Minibinder design against a Burkholderiales RelE/ParE family toxin

A leucine at the end of a short helix marks this site on the target, a type II toxin-antitoxin system RelE/ParE family toxin from Burkholderiales. The starting binder gathers its third and fourth helices around that side chain.

Target sequence: MKPIRRRPAAMDDMVRQVAYRRRAAGAASAARLVDEMAACLRSISEAPGAGSRRIGQLLGVADLQWKRVGATRLWFWYVDEPDFVDLIRLVSTDQLPRQAMLPSDWH

Starting binder: PRKLTEAEVREFRAEFARRVEAILAASPELDDDERRMIKGIVSLTILYQRRAARLGRRPLTEDELEELNIAVLRDLYGLDDVADEIEELRRR

A model of the two together, with the target as the first chain:
């Protein structure tokens, strides 16, 4: 298993998301989220090249990978370095528009 | 900025469909959240490119398109801190 180095921002993201889940849906739900995060990180450690790369390609960072946490809308961002996985952020996609912007709405 | 004409809307929709369909055909396993993010980035990039062409500006380079895609992530999706991390990674 490849070790994962967690950037401070990624750790802060994780803590914030668990705390939010605890407030919104209770302690049992937050505990399940912690388990889902752990399972996702184990999967990344076991297969560090198996994440999605399409978004990174569009952003010009070919090595940037995404992986969804269980059935949540949270995604770990990471890069597979030679000796460790660099865990960059945990990102929520709850803010994404539900549909593409229509051309008639543009300026 | 003025509203797009009906012809411009039609041309936009054709280009959007072509580019998104090509990405989806090449990567049928994409998650719904990934699809929505890609569609958002592609739609704003097309709009910018068409506006620049109408003003007589040269086509964007690949580097400039990537920078625009990051700016869309920042401005449209409100992911400023994430966009900053991406720009740092890109400069490596």
């Amino acid at each position: 298993m490849k070790p994962i180095r967690r950037r401070p921002a990624a750790m802060d993201d994780m803590v914030r998301q668990v705390a939010y889940r605890r407030r919104a849906a209770g302690a049992a739900s937050a505990a399940r989220l912690v388990d889902e995060m752990a399972a996702c990180l184990r999967s990344i450690s076991e297969a560090p090249g198996a994440g999605s790369r399409r978004i990174g390609q569009l952003l010009g960072v070919a090595d940037l990978q995404w992986k969804r946490v269980g059935a949540t809308r949270l995604w770990f961002w990471y890069v597979d370095e030679p000796d460790f996985v660099d865990l960059i952020r945990l990102v929520s996609t709850d803010q994404l528009p539900r549909q593409a912007m229509l051309p008639s709405d543009w300026h | 900025p003025r509203k797009l004409t009906e012809a411009e809307v039609r041309e936009f929709r054709a280009e959007f469909a072509r580019r998104v369909e090509a990405i989806l055909a090449a990567s049928p396993e994409l998650d719904d959240d990934e699809r929505r993010m890609i569609k958002g980035i592609v739609s704003l990039t097309i709009l910018y490119q068409r506006r620049a062409a109408r003003l007589g500006r040269r086509p964007l380079t690949e580097d400039e398109l990537e920078e625009l895609n990051i700016a869309v992530l920042r401005d449209l999706y409100g992911l400023d801190d994430v966009a900053d991390e991406i720009e740092e990674l890109r400069r490596r």

That leucine is target Leu59. Elsewhere, an acidic stretch of the binder faces target Arg68 and Trp75, and the binder's N-terminal end lies along the target's tail. However plausible, the structures and binding effects described here are computed and have not been measured. Each trial is compared with its parent, the best design up to that point.

Trial 1. Valine in place of binder Ile23, with lysine in place of Ile86, gives a large predicted loss. In the parent, Ile23 rests against target Arg54, while Ile86 in helix 4 sits among target Leu59, Leu64 and Trp77. The variant has no reliable placement. Burying a charge in that hydrophobic patch is a likely cost, though the shorter valine may contribute.

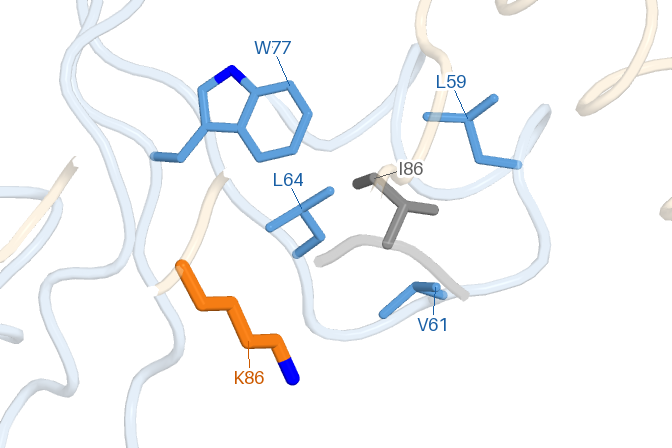
Lysine (orange) in place of binder Ile86 (gray), overlaid on the parent's pose, with target Leu59, Val61, Leu64 and Trp77 in blue. Each close-up shows one of several predicted models, with close polar atoms joined by dashes; the text counts only contacts that most of the models share.

Trial 2. With isoleucine in place of binder Arg19 and glutamate in place of Asp33, predicted affinity decreases. Arg19 has no lasting target contact, but Asp33, early in helix 2, pairs with target Arg68, touches Trp75 and hydrogen-bonds to Thr93. Glutamate keeps the charge yet may overreach these partners; its own contacts are uncertain.

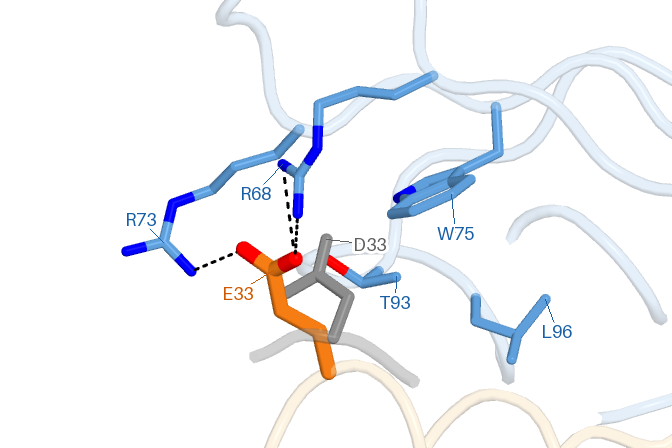
Glutamate in place of binder Asp33, with target Arg68, Arg73, Trp75 and Thr93.

Trial 3. Histidine in place of binder Pro1 and tyrosine in place of Arg92 come out behind in the prediction. At the parent's two ends, Pro1 leans on target His107 and Arg92 forms a salt bridge with target Glu81. Tyrosine cannot supply that charge, which may explain the loss, although no dependable complex emerges.

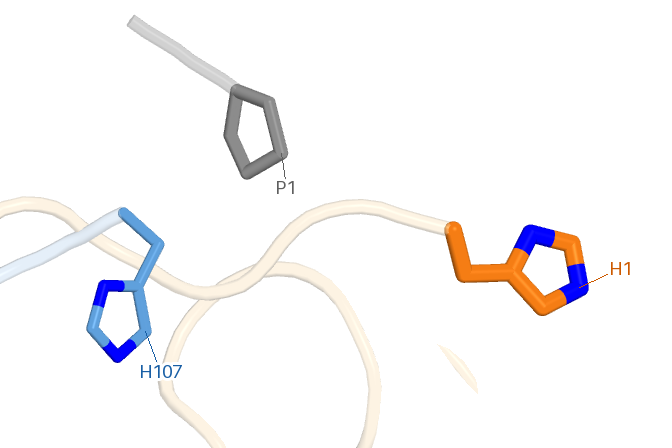
Histidine in place of binder Pro1, overlaid on the parent's pose beside target His107.

Trial 4. Serine in place of binder Arg51, with methionine in place of Ile86, is predicted to be damaging. Of the original pair, only Ile86 steadily engages the target. Methionine is also hydrophobic, so the patch around target Leu64 may prefer a stiffer, branched shape. The variant's placement is unresolved, and serine could also weaken helix 2.

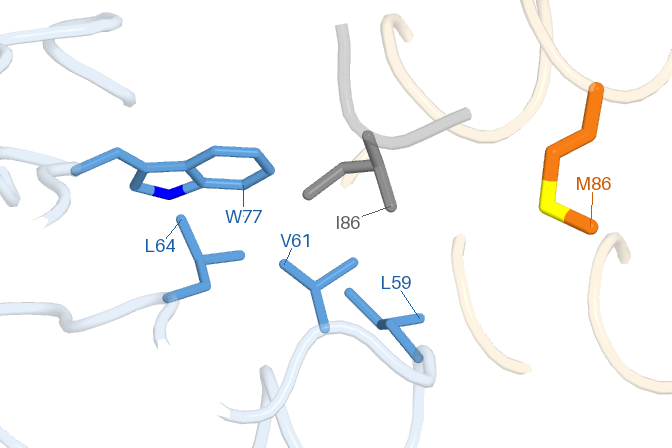
Methionine in place of binder Ile86, overlaid on the parent's pose with target Leu59, Val61, Leu64 and Trp77.

Trial 5. Alanine in place of binder Ser43 and isoleucine in place of Leu76 sharply decrease predicted affinity. Ser43 only grazes target Trp106, Leu76 in helix 3 has no regular target partner, and the variant cannot be placed with confidence. The contacts do not explain so large a loss.

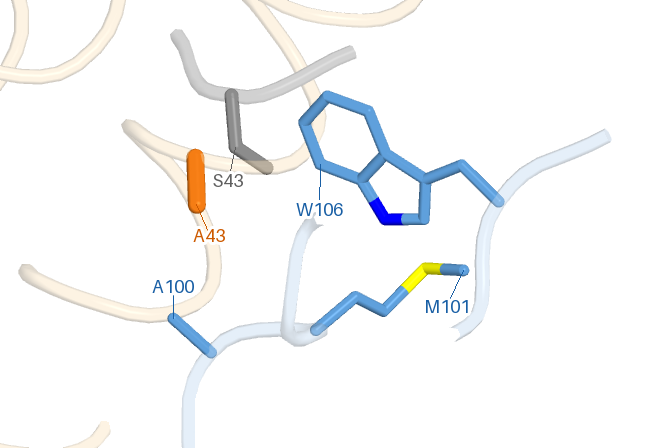
Alanine in place of binder Ser43, overlaid on the parent's pose with target Ala100, Met101 and Trp106.

Trial 6. Lysine in place of binder Phe12, together with methionine in place of Glu34, comes out far behind in the prediction. Phe12 in helix 1 lies against target Pro103 and Trp106; Glu34 in helix 2 hydrogen-bonds to target Ser52 and rests on Trp75. Losing either the aromatic ring or the carboxylate could account for the result, and no clear binding mode remains.

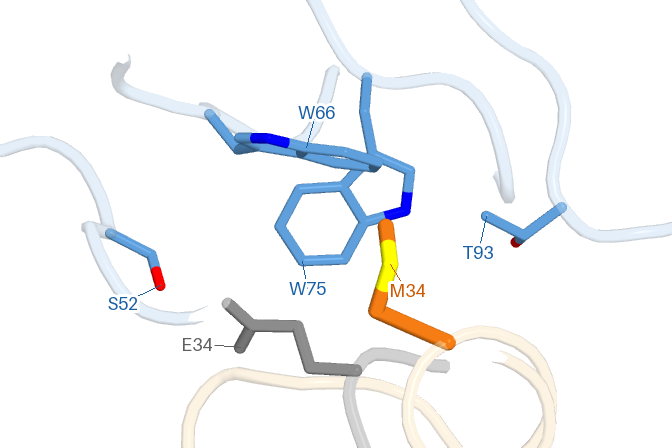
Methionine in place of binder Glu34, with target Ser52, Trp66, Trp75 and Thr93.

Trial 7. Leucine in place of binder Arg13 and valine in place of Glu34 bring a large predicted loss. Arg13 holds no steady target contact, which points tentatively to position 34. The new contacts are unknown, but valine's side chain cannot hydrogen-bond to target Ser52 and is less suited to a helix.

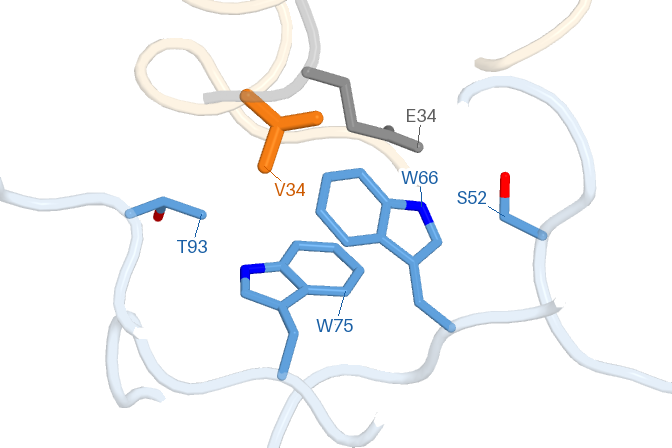
Valine in place of binder Glu34, with target Ser52, Trp66, Trp75 and Thr93.

Trial 8. Tyrosine in place of binder Glu34, with leucine in place of Ile86, is predicted to be very damaging. The variant finds no convincing position. Tyrosine may be too bulky beside target Ser52 and Trp75, while leucine shifts the branch point that faces target Leu59, Leu64 and Trp77. Neither effect is isolated.

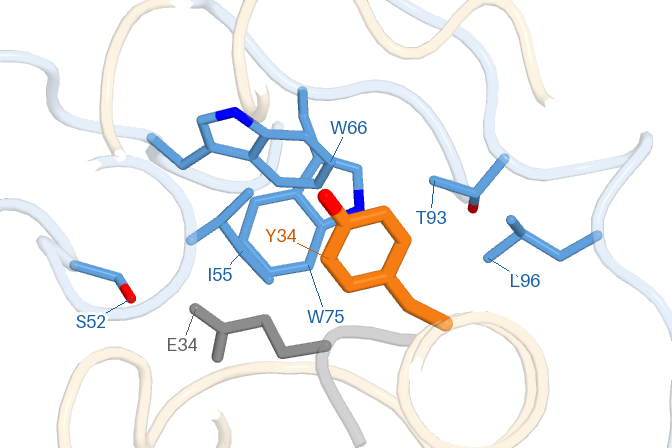
Tyrosine in place of binder Glu34, overlaid on the parent's pose with target Ser52, Ile55, Trp66 and Trp75.

Trial 9. With lysine in place of binder Arg36 and isoleucine in place of Leu73, predicted affinity decreases steeply. Arg36 lies near the like charge of target Arg73, but also hydrogen-bonds to the target's Pro97 backbone and touches its Arg98. Binder Leu73 meets target Leu59. Both substitutions are conservative, so reach and shape may matter, though the resulting complex is too uncertain to inspect.

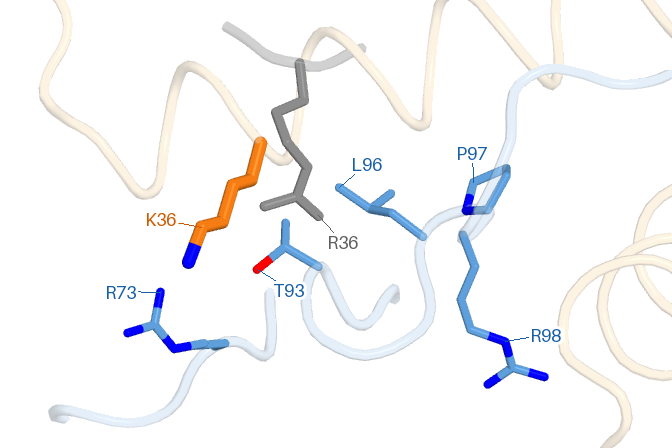
Lysine in place of binder Arg36, with target Arg73, Thr93, Pro97 and Arg98.

Trial 10. Isoleucine in place of binder Leu47 and lysine in place of Arg90 give a predicted loss. Leu47 in helix 2 contacts target Trp106, and Arg90 in helix 4 covers the target loop at Gly60 and Val61. Similar chemistry may not reproduce these fits, but there is no trustworthy pose to show which suffers.

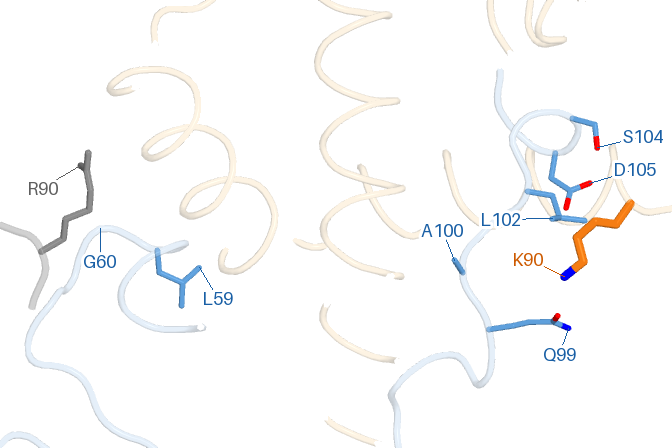
Lysine in place of binder Arg90, overlaid on the parent's pose, with target residues including Leu59, Gly60, Gln99 and Ala100.

Trial 11. Aspartate in place of binder Arg35 and lysine in place of Glu66 greatly increase predicted affinity. Lys66 in helix 3 keeps the glutamate's packing against target Leu59 and Gly60 and adds a hydrogen bond to the backbone of target Gln57. Its amine can donate to a carbonyl, as a carboxylate cannot, and positive charge suits the C-terminal end of that target helix. Position 35 has no stable target contact before or after. Nearby, however, binder Glu34 gains packing and a salt bridge with target Arg54, and binder Asp33 gains packing on target Arg68, while distant binder Leu4 leaves target Pro103. A more acidic helix 2 may suit those arginines, so neither substitution takes sole credit. Both carry forward into the new parent.

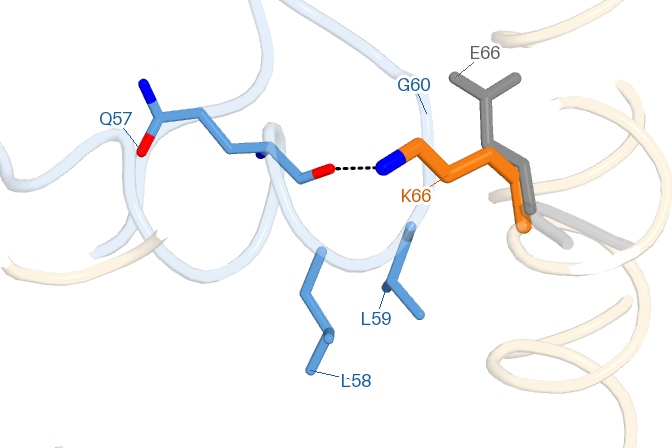
Lysine in place of binder Glu66, with target Gln57, Leu58, Leu59 and Gly60.

Trial 12. Tryptophan in place of binder Ser27, with histidine in place of Arg90, falls far behind the new parent in the prediction. Ser27, in a loop, hydrogen-bonds to target Arg54, where a large ring could cause crowding. Histidine may be too short to cover target Gly60 and Val61. Both ideas remain conjecture without a settled pose.

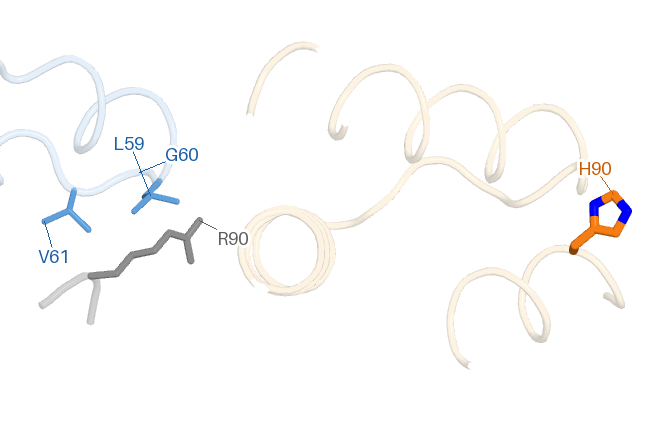
Histidine in place of binder Arg90, overlaid on the parent's pose with target Leu59, Gly60 and Val61.

Trial 13. Threonine in place of binder Lys3 and tyrosine in place of Arg36 are predicted to be damaging. In this parent, Lys3 just brushes target His107 and Arg36 sits close to target Arg73. Neither replacement makes a persistent contact. Removing the apparent repulsion thus brings no net benefit, and the contacts leave the loss unexplained.

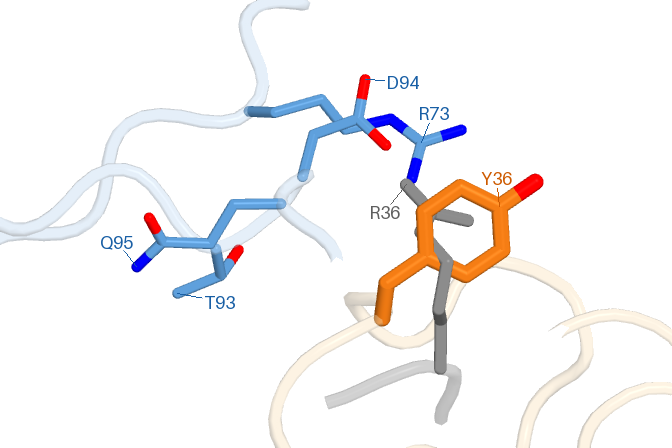
Tyrosine in place of binder Arg36, with target Arg73, Thr93, Asp94 and Gln95.

Trial 14. Methionine in place of binder Ile23 and serine in place of Ile86 produce a large predicted loss. The parent's Ile23 now lies against target Arg54, Gln57 and Leu58, a fit methionine could disturb. Small, polar serine would probably leave target Leu59, Leu64 and Trp77 poorly covered, though the variant's arrangement is undetermined.

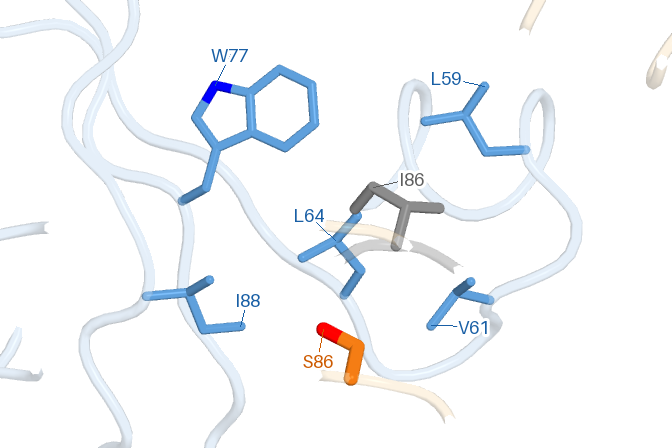
Serine in place of binder Ile86, overlaid on the parent's pose with target Leu59, Val61, Leu64, Trp77 and Ile88.

Trial 15. With valine in place of binder Leu44 and tyrosine in place of Ile70, predicted affinity decreases greatly. Position 44 trades target Met101 for Ala100. Tyr70 still touches target Leu59, but binder Lys66 and Ile86 both lose that leucine, and Lys66 also loses its bond to target Gln57. The larger ring may wedge its neighbours away. New links from binder Asp81 to target Arg89 and binder Glu88 to target Arg7 do not compensate.

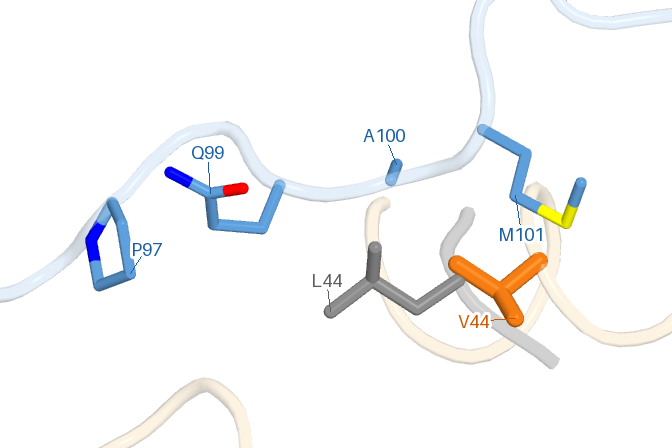
Valine in place of binder Leu44, with target Pro97, Gln99, Ala100 and Met101.

Trial 16. Alanine in place of binder Leu55 and asparagine in place of Asp75 give a predicted gain. Neither position, in helices 2 and 3 respectively, steadily touches the target before or after. Elsewhere, binder Arg36 and Arg90 gain hydrogen bonds to the target backbone at Thr93 and Leu59 respectively, while binder Ser27 loses its bond to target Arg54. The benefit is presumably indirect, perhaps through helix packing or charge. Both substitutions are kept.

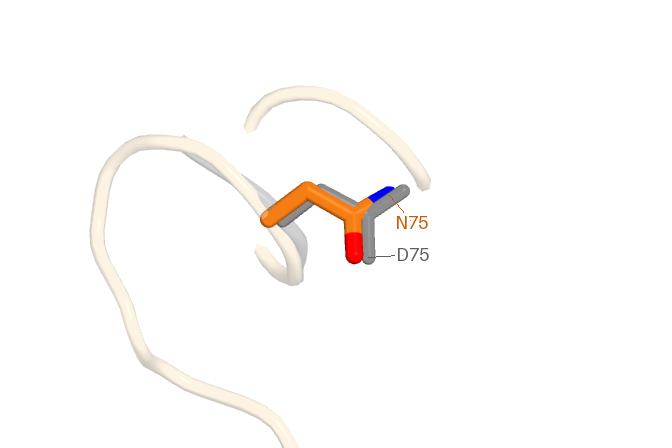
Asparagine in place of binder Asp75, with no target residue near enough to draw.

The best design overall is that of trial 16, far ahead of the start in the prediction, carrying Asp35, Ala55, Lys66 and Asn75.

Final binder: PRKLTEAEVREFRAEFARRVEAILAASPELDDDEDRMIKGIVSLTILYQRRAARAGRRPLTEDELKELNIAVLRNLYGLDDVADEIEELRRR

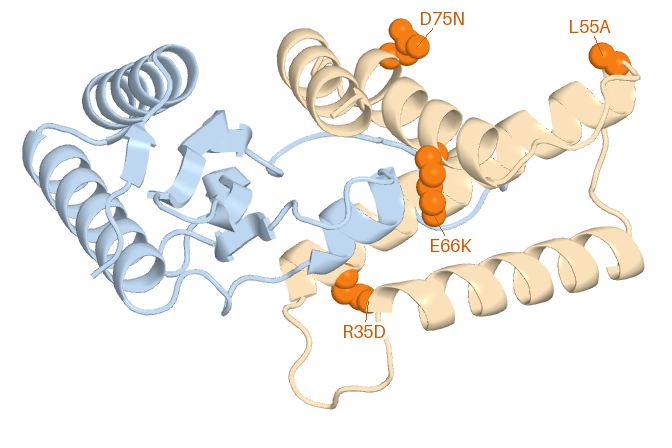
The final complex, with the target pale blue, the binder pale orange and side chains that differ from the start as orange spheres.

The predictions favor close aliphatic packing around target Leu58 and Leu59, supplied by binder Ile23, Ile38, Ile70 and Ile86. Every variant replacing Ile86 falls behind, though always with a second substitution. At the rim of this patch, the favored design offers hydrogen-bond donors to the target backbone from binder Lys66, Asn69 and Arg90.

They also favor acids at the start of helix 2: binder Asp31 to Asp33 facing target Arg68, and binder Glu34 reaching target Ser52, Arg54 and Trp66. Hydrophobic binder Phe12 and Leu47 hold the target tail at Pro103 and Trp106, while binder Glu85 and Arg92 pair with target Arg7 and Glu81.

On the evidence of paired substitutions, the predictions argue against charged or small polar residues at binder position 86, uncharged ones at 34, and bulky rings at 27 or 70. Even conservative swaps at established contacts accompany predicted losses, so they should not be assumed to be tolerated.